User: How does this 67-residue minibinder sit on its target, the Alr1300 protein from Nostocales?

Target: MDVEKLRDETIEISDITAWNKNGQKLLVSKIRARDIQEDIKSKLEEILKFEYKHNGVIVPYAMTATREEIKIFEWDGKHLKDICTFPTHEIMSEYDAEFSNKRIFEYYLETLVEGWLRDLAEHWKTDNPPKSQELKQIGFVEKLADAAVE

Starting design: DEIRQVFIFKFKDKDGNDKELKVTLILAKEDDDDDNEYQLFAKFELYDKDGNEKGYGIQFIYYITVN

Advisor: Its strands lie across a helical patch of the target. Binder Phe41, Ile58 and Phe60 together cover target Tyr107, Tyr108, Thr111 and Leu112, while acidic binder residues pair with target Arg34, Arg103 and Arg118 around them. All structures and binding effects here are computed predictions, not experimental measurements.

User: What does Glu30→Asp + Phe41→Tyr do to the binder?

Advisor: Predicted binding is about level, so neither swap is kept. Tyr41 preserves the ring's packing and adds hydrogen bonds to target Thr111 and the Tyr107 backbone. The shorter Asp30 loses a salt bridge to target Arg34 and a hydrogen bond to the Glu106 backbone. The effects may cancel.

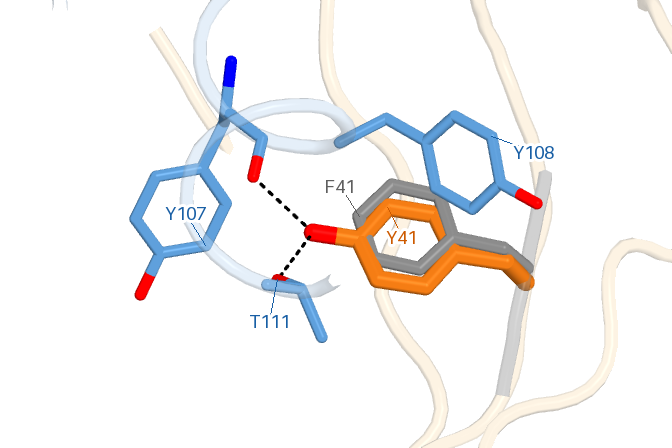
Phe41→Tyr beside target Tyr107, Tyr108 and Thr111, with the old side chain gray, the new one orange and target residues blue. Each close-up shows one of several predicted models, with close polar atoms joined by dashes; some don't hold up in repeat predictions, and the text doesn't count them.

User: And Phe41→Thr?

Advisor: That gives a predicted loss. The variant cannot be placed reliably, but threonine is probably too small to replace a ring lying against target Tyr107, Tyr108 and Thr111.

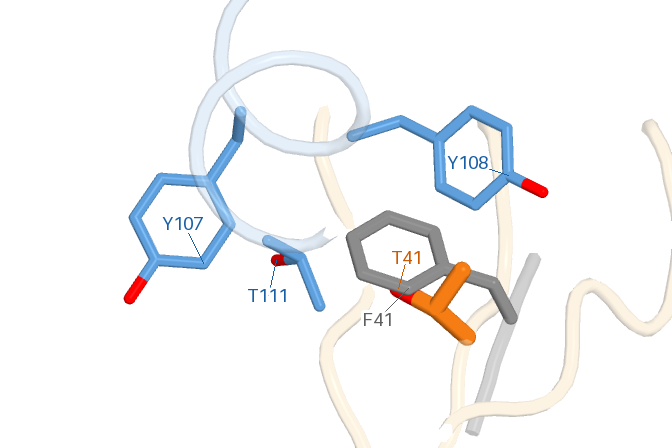
Phe41→Thr with target Tyr107, Tyr108 and Thr111.

User: What about Tyr56→Asn?

Advisor: It is a poorer predicted binder, with an uncertain position. Tyr56 rests against target Gly115, Arg118 and Trp124, and a small amide likely cannot fill the space over the glycine.

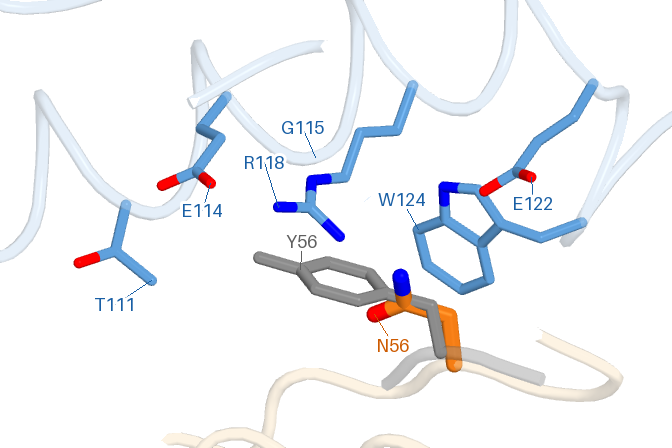
Tyr56→Asn near target Gly115, Arg118 and Trp124.

User: How does Glu2→Val + Phe41→Pro + Glu53→Phe fare?

Advisor: The predicted loss is large, and no dependable pose emerges. Proline removes the ring from the target's tyrosines and may disrupt the binder's third strand, though this trial cannot apportion blame.

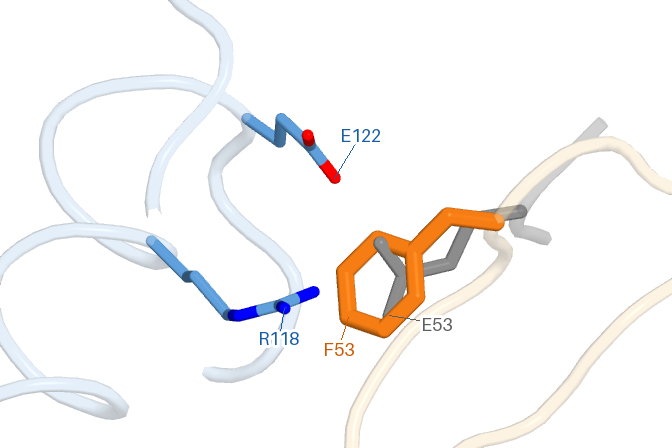
Glu53→Phe, laid onto the earlier pose, by target Arg118 and Glu122.

User: And Ala28→Phe + Phe41→Val + Tyr56→Ser?

Advisor: This is a far poorer predicted binder, whose contacts are uncertain. Two interface rings disappear together, and a new one at binder position 28, where alanine touches target Tyr107, apparently cannot compensate.

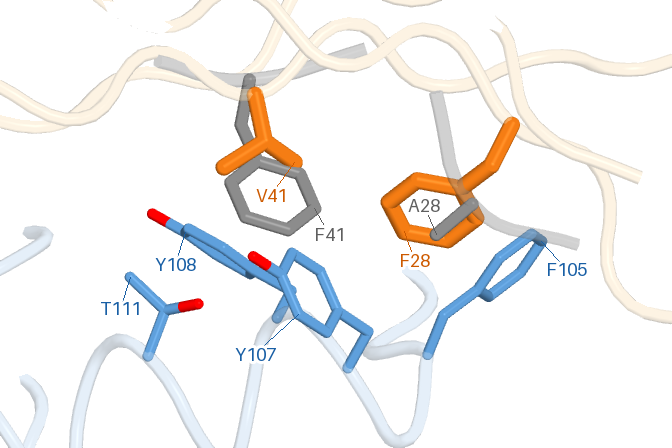
Phe41→Val and Ala28→Phe with target Phe105, Tyr107, Tyr108 and Thr111.

User: What comes of Glu2→Pro + Asp31→Tyr?

Advisor: A predicted loss, with no trustworthy placement. Beforehand, Glu2 lies against target Tyr107 and Asp31 grazes target Arg34. Proline may disturb the first strand, or the loop may miss its negative charge.

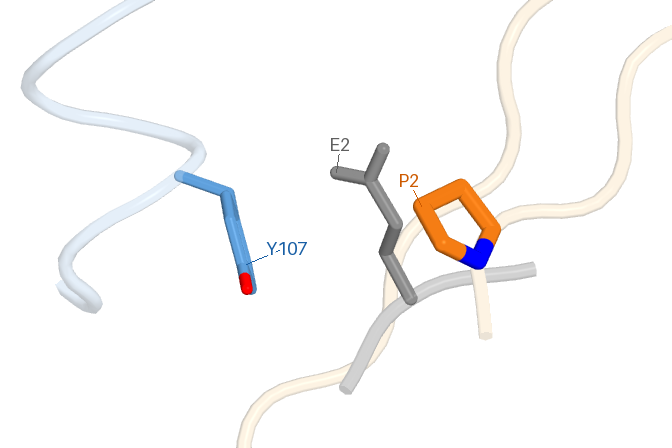
Glu2→Pro, laid onto the earlier pose, beside target Tyr107.

User: What about Arg4→Leu?

Advisor: It brings a predicted gain and becomes the best design so far. Neither side chain steadily touches the target, so the effect is probably indirect, perhaps through how the first strand settles. Binder Gln39 now meets target Tyr108, and binder Glu53 reaches target Ala148 and Val149, while binder Ala28 and Asp35 lose contacts.

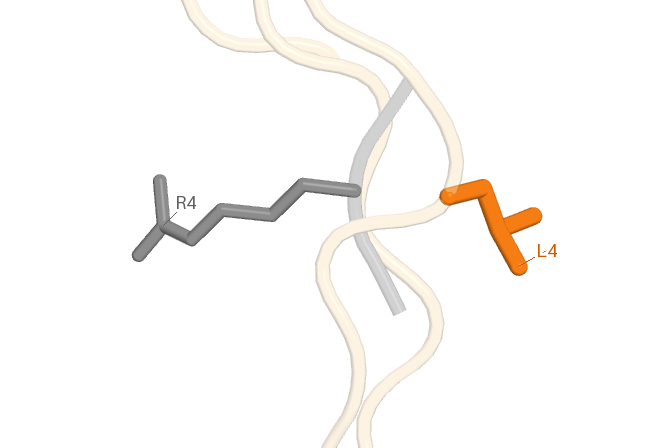
Arg4→Leu, with no target residue close enough to draw.

User: And Tyr62→Arg on top of that?

Advisor: The result is a better predicted binder, and the swap is carried forward. This fourth-strand position has no lasting target contact before or after, so the contacts do not explain the gain.

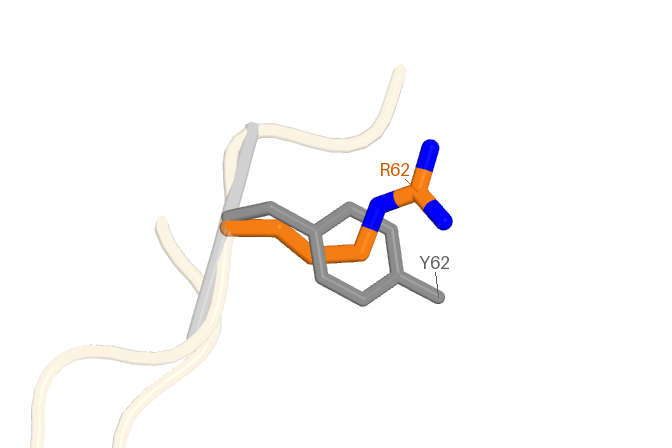
Tyr62→Arg, with no target residue in drawing range.

User: What does Glu53→Phe do alone?

Advisor: Predicted binding hardly changes, so it is set aside. Glu53 pairs with target Arg118 and hydrogen-bonds to the Val149 backbone, but sits near the like-charged target Glu122. Phenylalanine instead lies against target Arg118, Glu122 and Trp124, plausibly an even trade of polar bonds for packing and less repulsion.

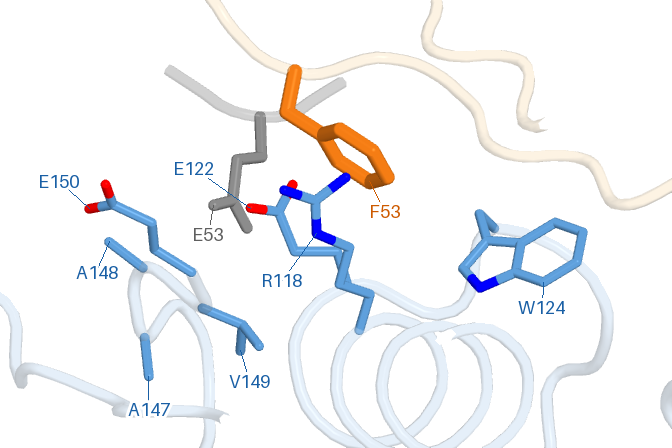
Glu53→Phe among target Arg118, Glu122, Trp124 and Val149.

User: How about Gln39→Pro?

Advisor: A predicted loss follows. Gln39 hydrogen-bonds to the target backbone at Arg103 and Phe105. Proline cannot donate such bonds and retains only the packing against Phe105. Nearby binder Glu37 also loses its salt bridge to target Arg103, suggesting a disturbed strand.

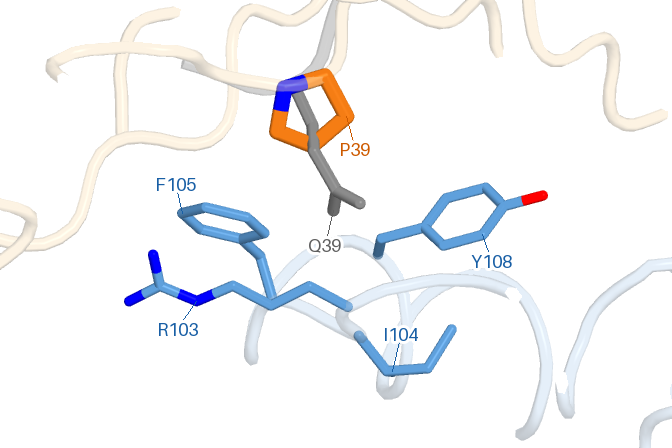
Gln39→Pro with target Arg103, Phe105 and Tyr108.

User: And Gln39→Ile + Phe41→Ile?

Advisor: Together they give a large predicted loss. Ile39 still touches target Phe105 and Tyr108 but makes no hydrogen bonds to the target, and Ile41 no longer reaches target Tyr107. Hydrophobicity alone seems insufficient, though the two effects are not separated.

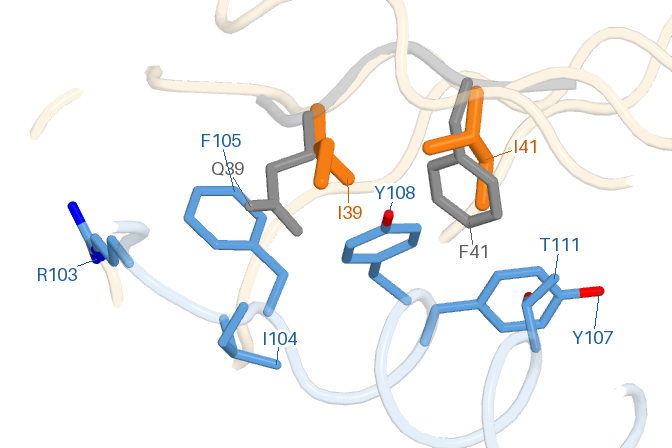
Gln39→Ile and Phe41→Ile by target Phe105, Tyr107, Tyr108 and Thr111.

User: What happens with Glu2→Val + Glu53→Phe?

Advisor: The pair is a predicted gain, and both join the best design so far. Phe53 packs as it does alone, where it makes little difference, which points to Val2, at least alongside Phe53. Like glutamate, valine touches target Tyr107, but it favors strands and may offer that ring a better nonpolar partner.

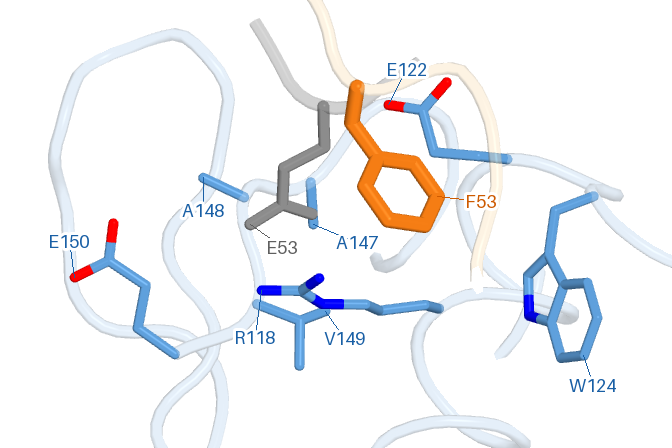
Glu53→Phe beside target Arg118, Glu122, Trp124 and Val149.

User: What about Ala28→Val + Tyr63→Trp?

Advisor: That makes a far poorer predicted binder, and the pose shifts. Tyr63 hydrogen-bonds to the backbone of target Arg103 and rests against target Phe105, whereas tryptophan lacks the hydroxyl and only brushes Phe105. Val28 gains contact with target Tyr107 as binder Val2 loses it. Either increase in bulk could be responsible.

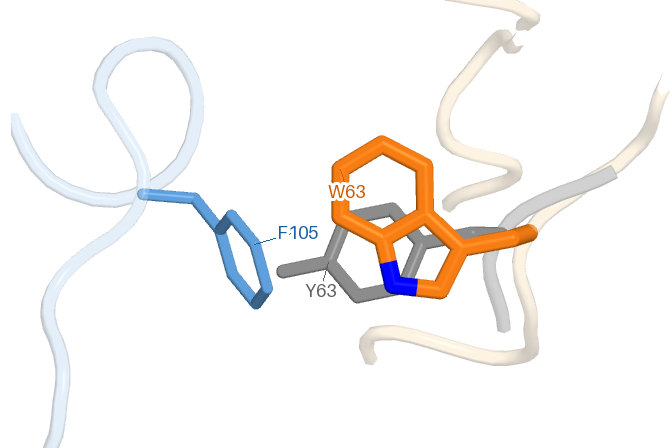
Tyr63→Trp near target Phe105, with the old binder laid onto the new pose.

User: And Val2→Leu + Glu30→Arg + Ile58→Ser?

Advisor: It is a predicted loss, with several possible causes. Leu2 loses hold of target Tyr107. Arg30 gives up the salt bridge to target Arg34 and brings positive charge near target Arg103. Small, polar Ser58 only skims target Thr111 and Leu112, which isoleucine covers.

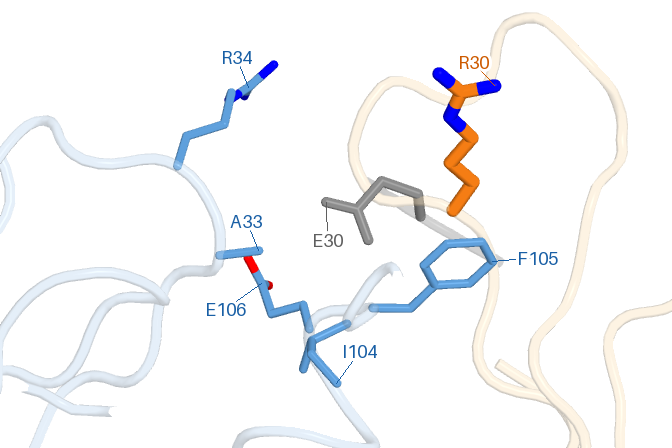
Glu30→Arg with target Arg34, Phe105 and Glu106.

User: Does Asp35→Ser matter?

Advisor: Predicted binding stays about the same, and the swap is not kept. In the best design so far this loop residue has no stable target contact, and serine adds none.

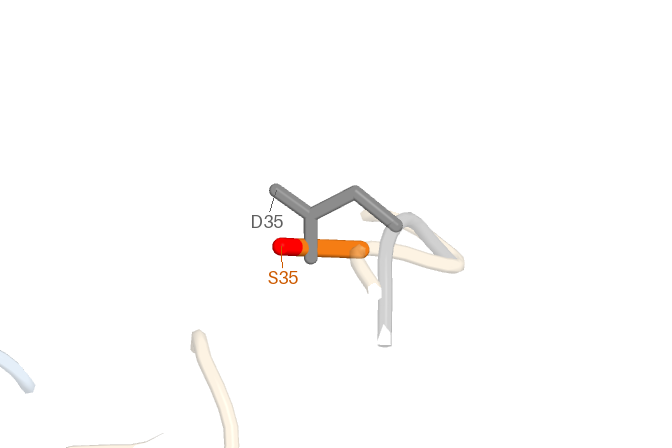
Asp35→Ser, with no target residue near enough to show.

User: How does Glu30→Asp + Asp33→Pro + Ile58→Val do?

Advisor: It is a better predicted binder, so all three stay. Asp30 still touches target Phe105 but releases target Arg34, which now pairs with binder Asp31. Pro33 lightly meets Arg34 and may stiffen the loop, while Val58 keeps isoleucine's contacts with target Tyr108, Thr111 and Leu112. No single swap can take the credit.

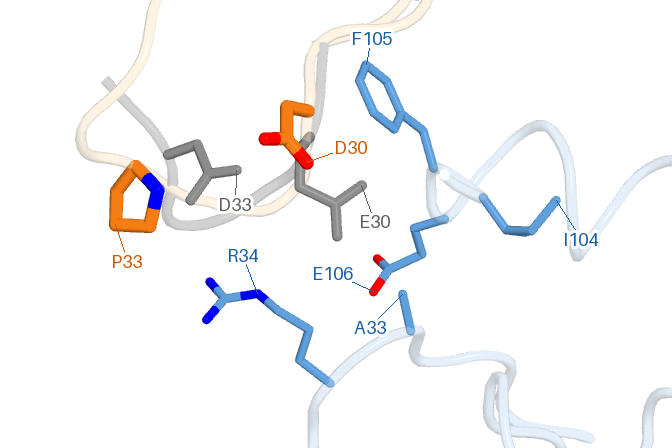
Glu30→Asp and Asp33→Pro near target Arg34, Phe105 and Glu106.

User: Which design is best overall?

Advisor: The one carrying Glu2→Val + Arg4→Leu + Glu30→Asp + Asp33→Pro + Glu53→Phe + Ile58→Val + Tyr62→Arg. It is a far better predicted binder than the start, with a confidently modelled interface.

Final design: DVILQVFIFKFKDKDGNDKELKVTLILAKDDDPDDNEYQLFAKFELYDKDGNFKGYGVQFIRYITVN

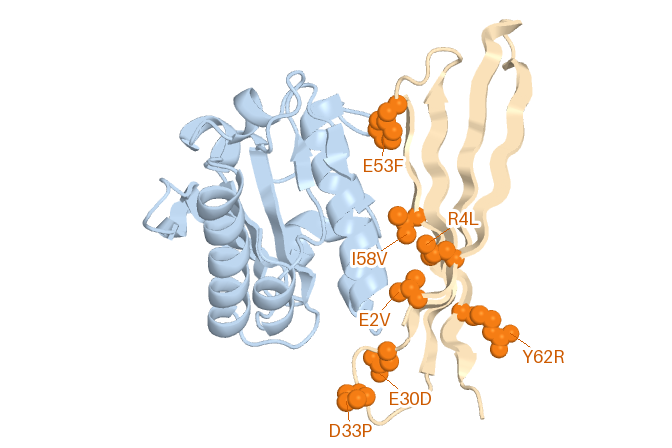
The final complex, with the target pale blue, the binder pale orange and side chains that differ from the start as orange spheres.

User: So what does this target want from a binder?

Advisor: The predictions favor aromatic rings at binder position 41, over target Tyr107, Tyr108 and Thr111, and at binder position 56, over target Gly115, Arg118 and Trp124. Nonpolar binder Val2, Val58 and Phe60 extend that packing. Binder Gln39 and Tyr63 supply hydrogen bonds to the target's loop backbone, and acids at binder positions 31, 37 and 45 meet target Arg34, Arg103 and Arg118. Away from the interface, binder Leu4 and Arg62 are favored for unclear reasons.

The predictions argue against shrinking the binder's rings at 41 and 56 or putting proline in its contacting strands. Tryptophan at 63, arginine at 30 and serine at 58 also look worth avoiding, though each appears only alongside other swaps.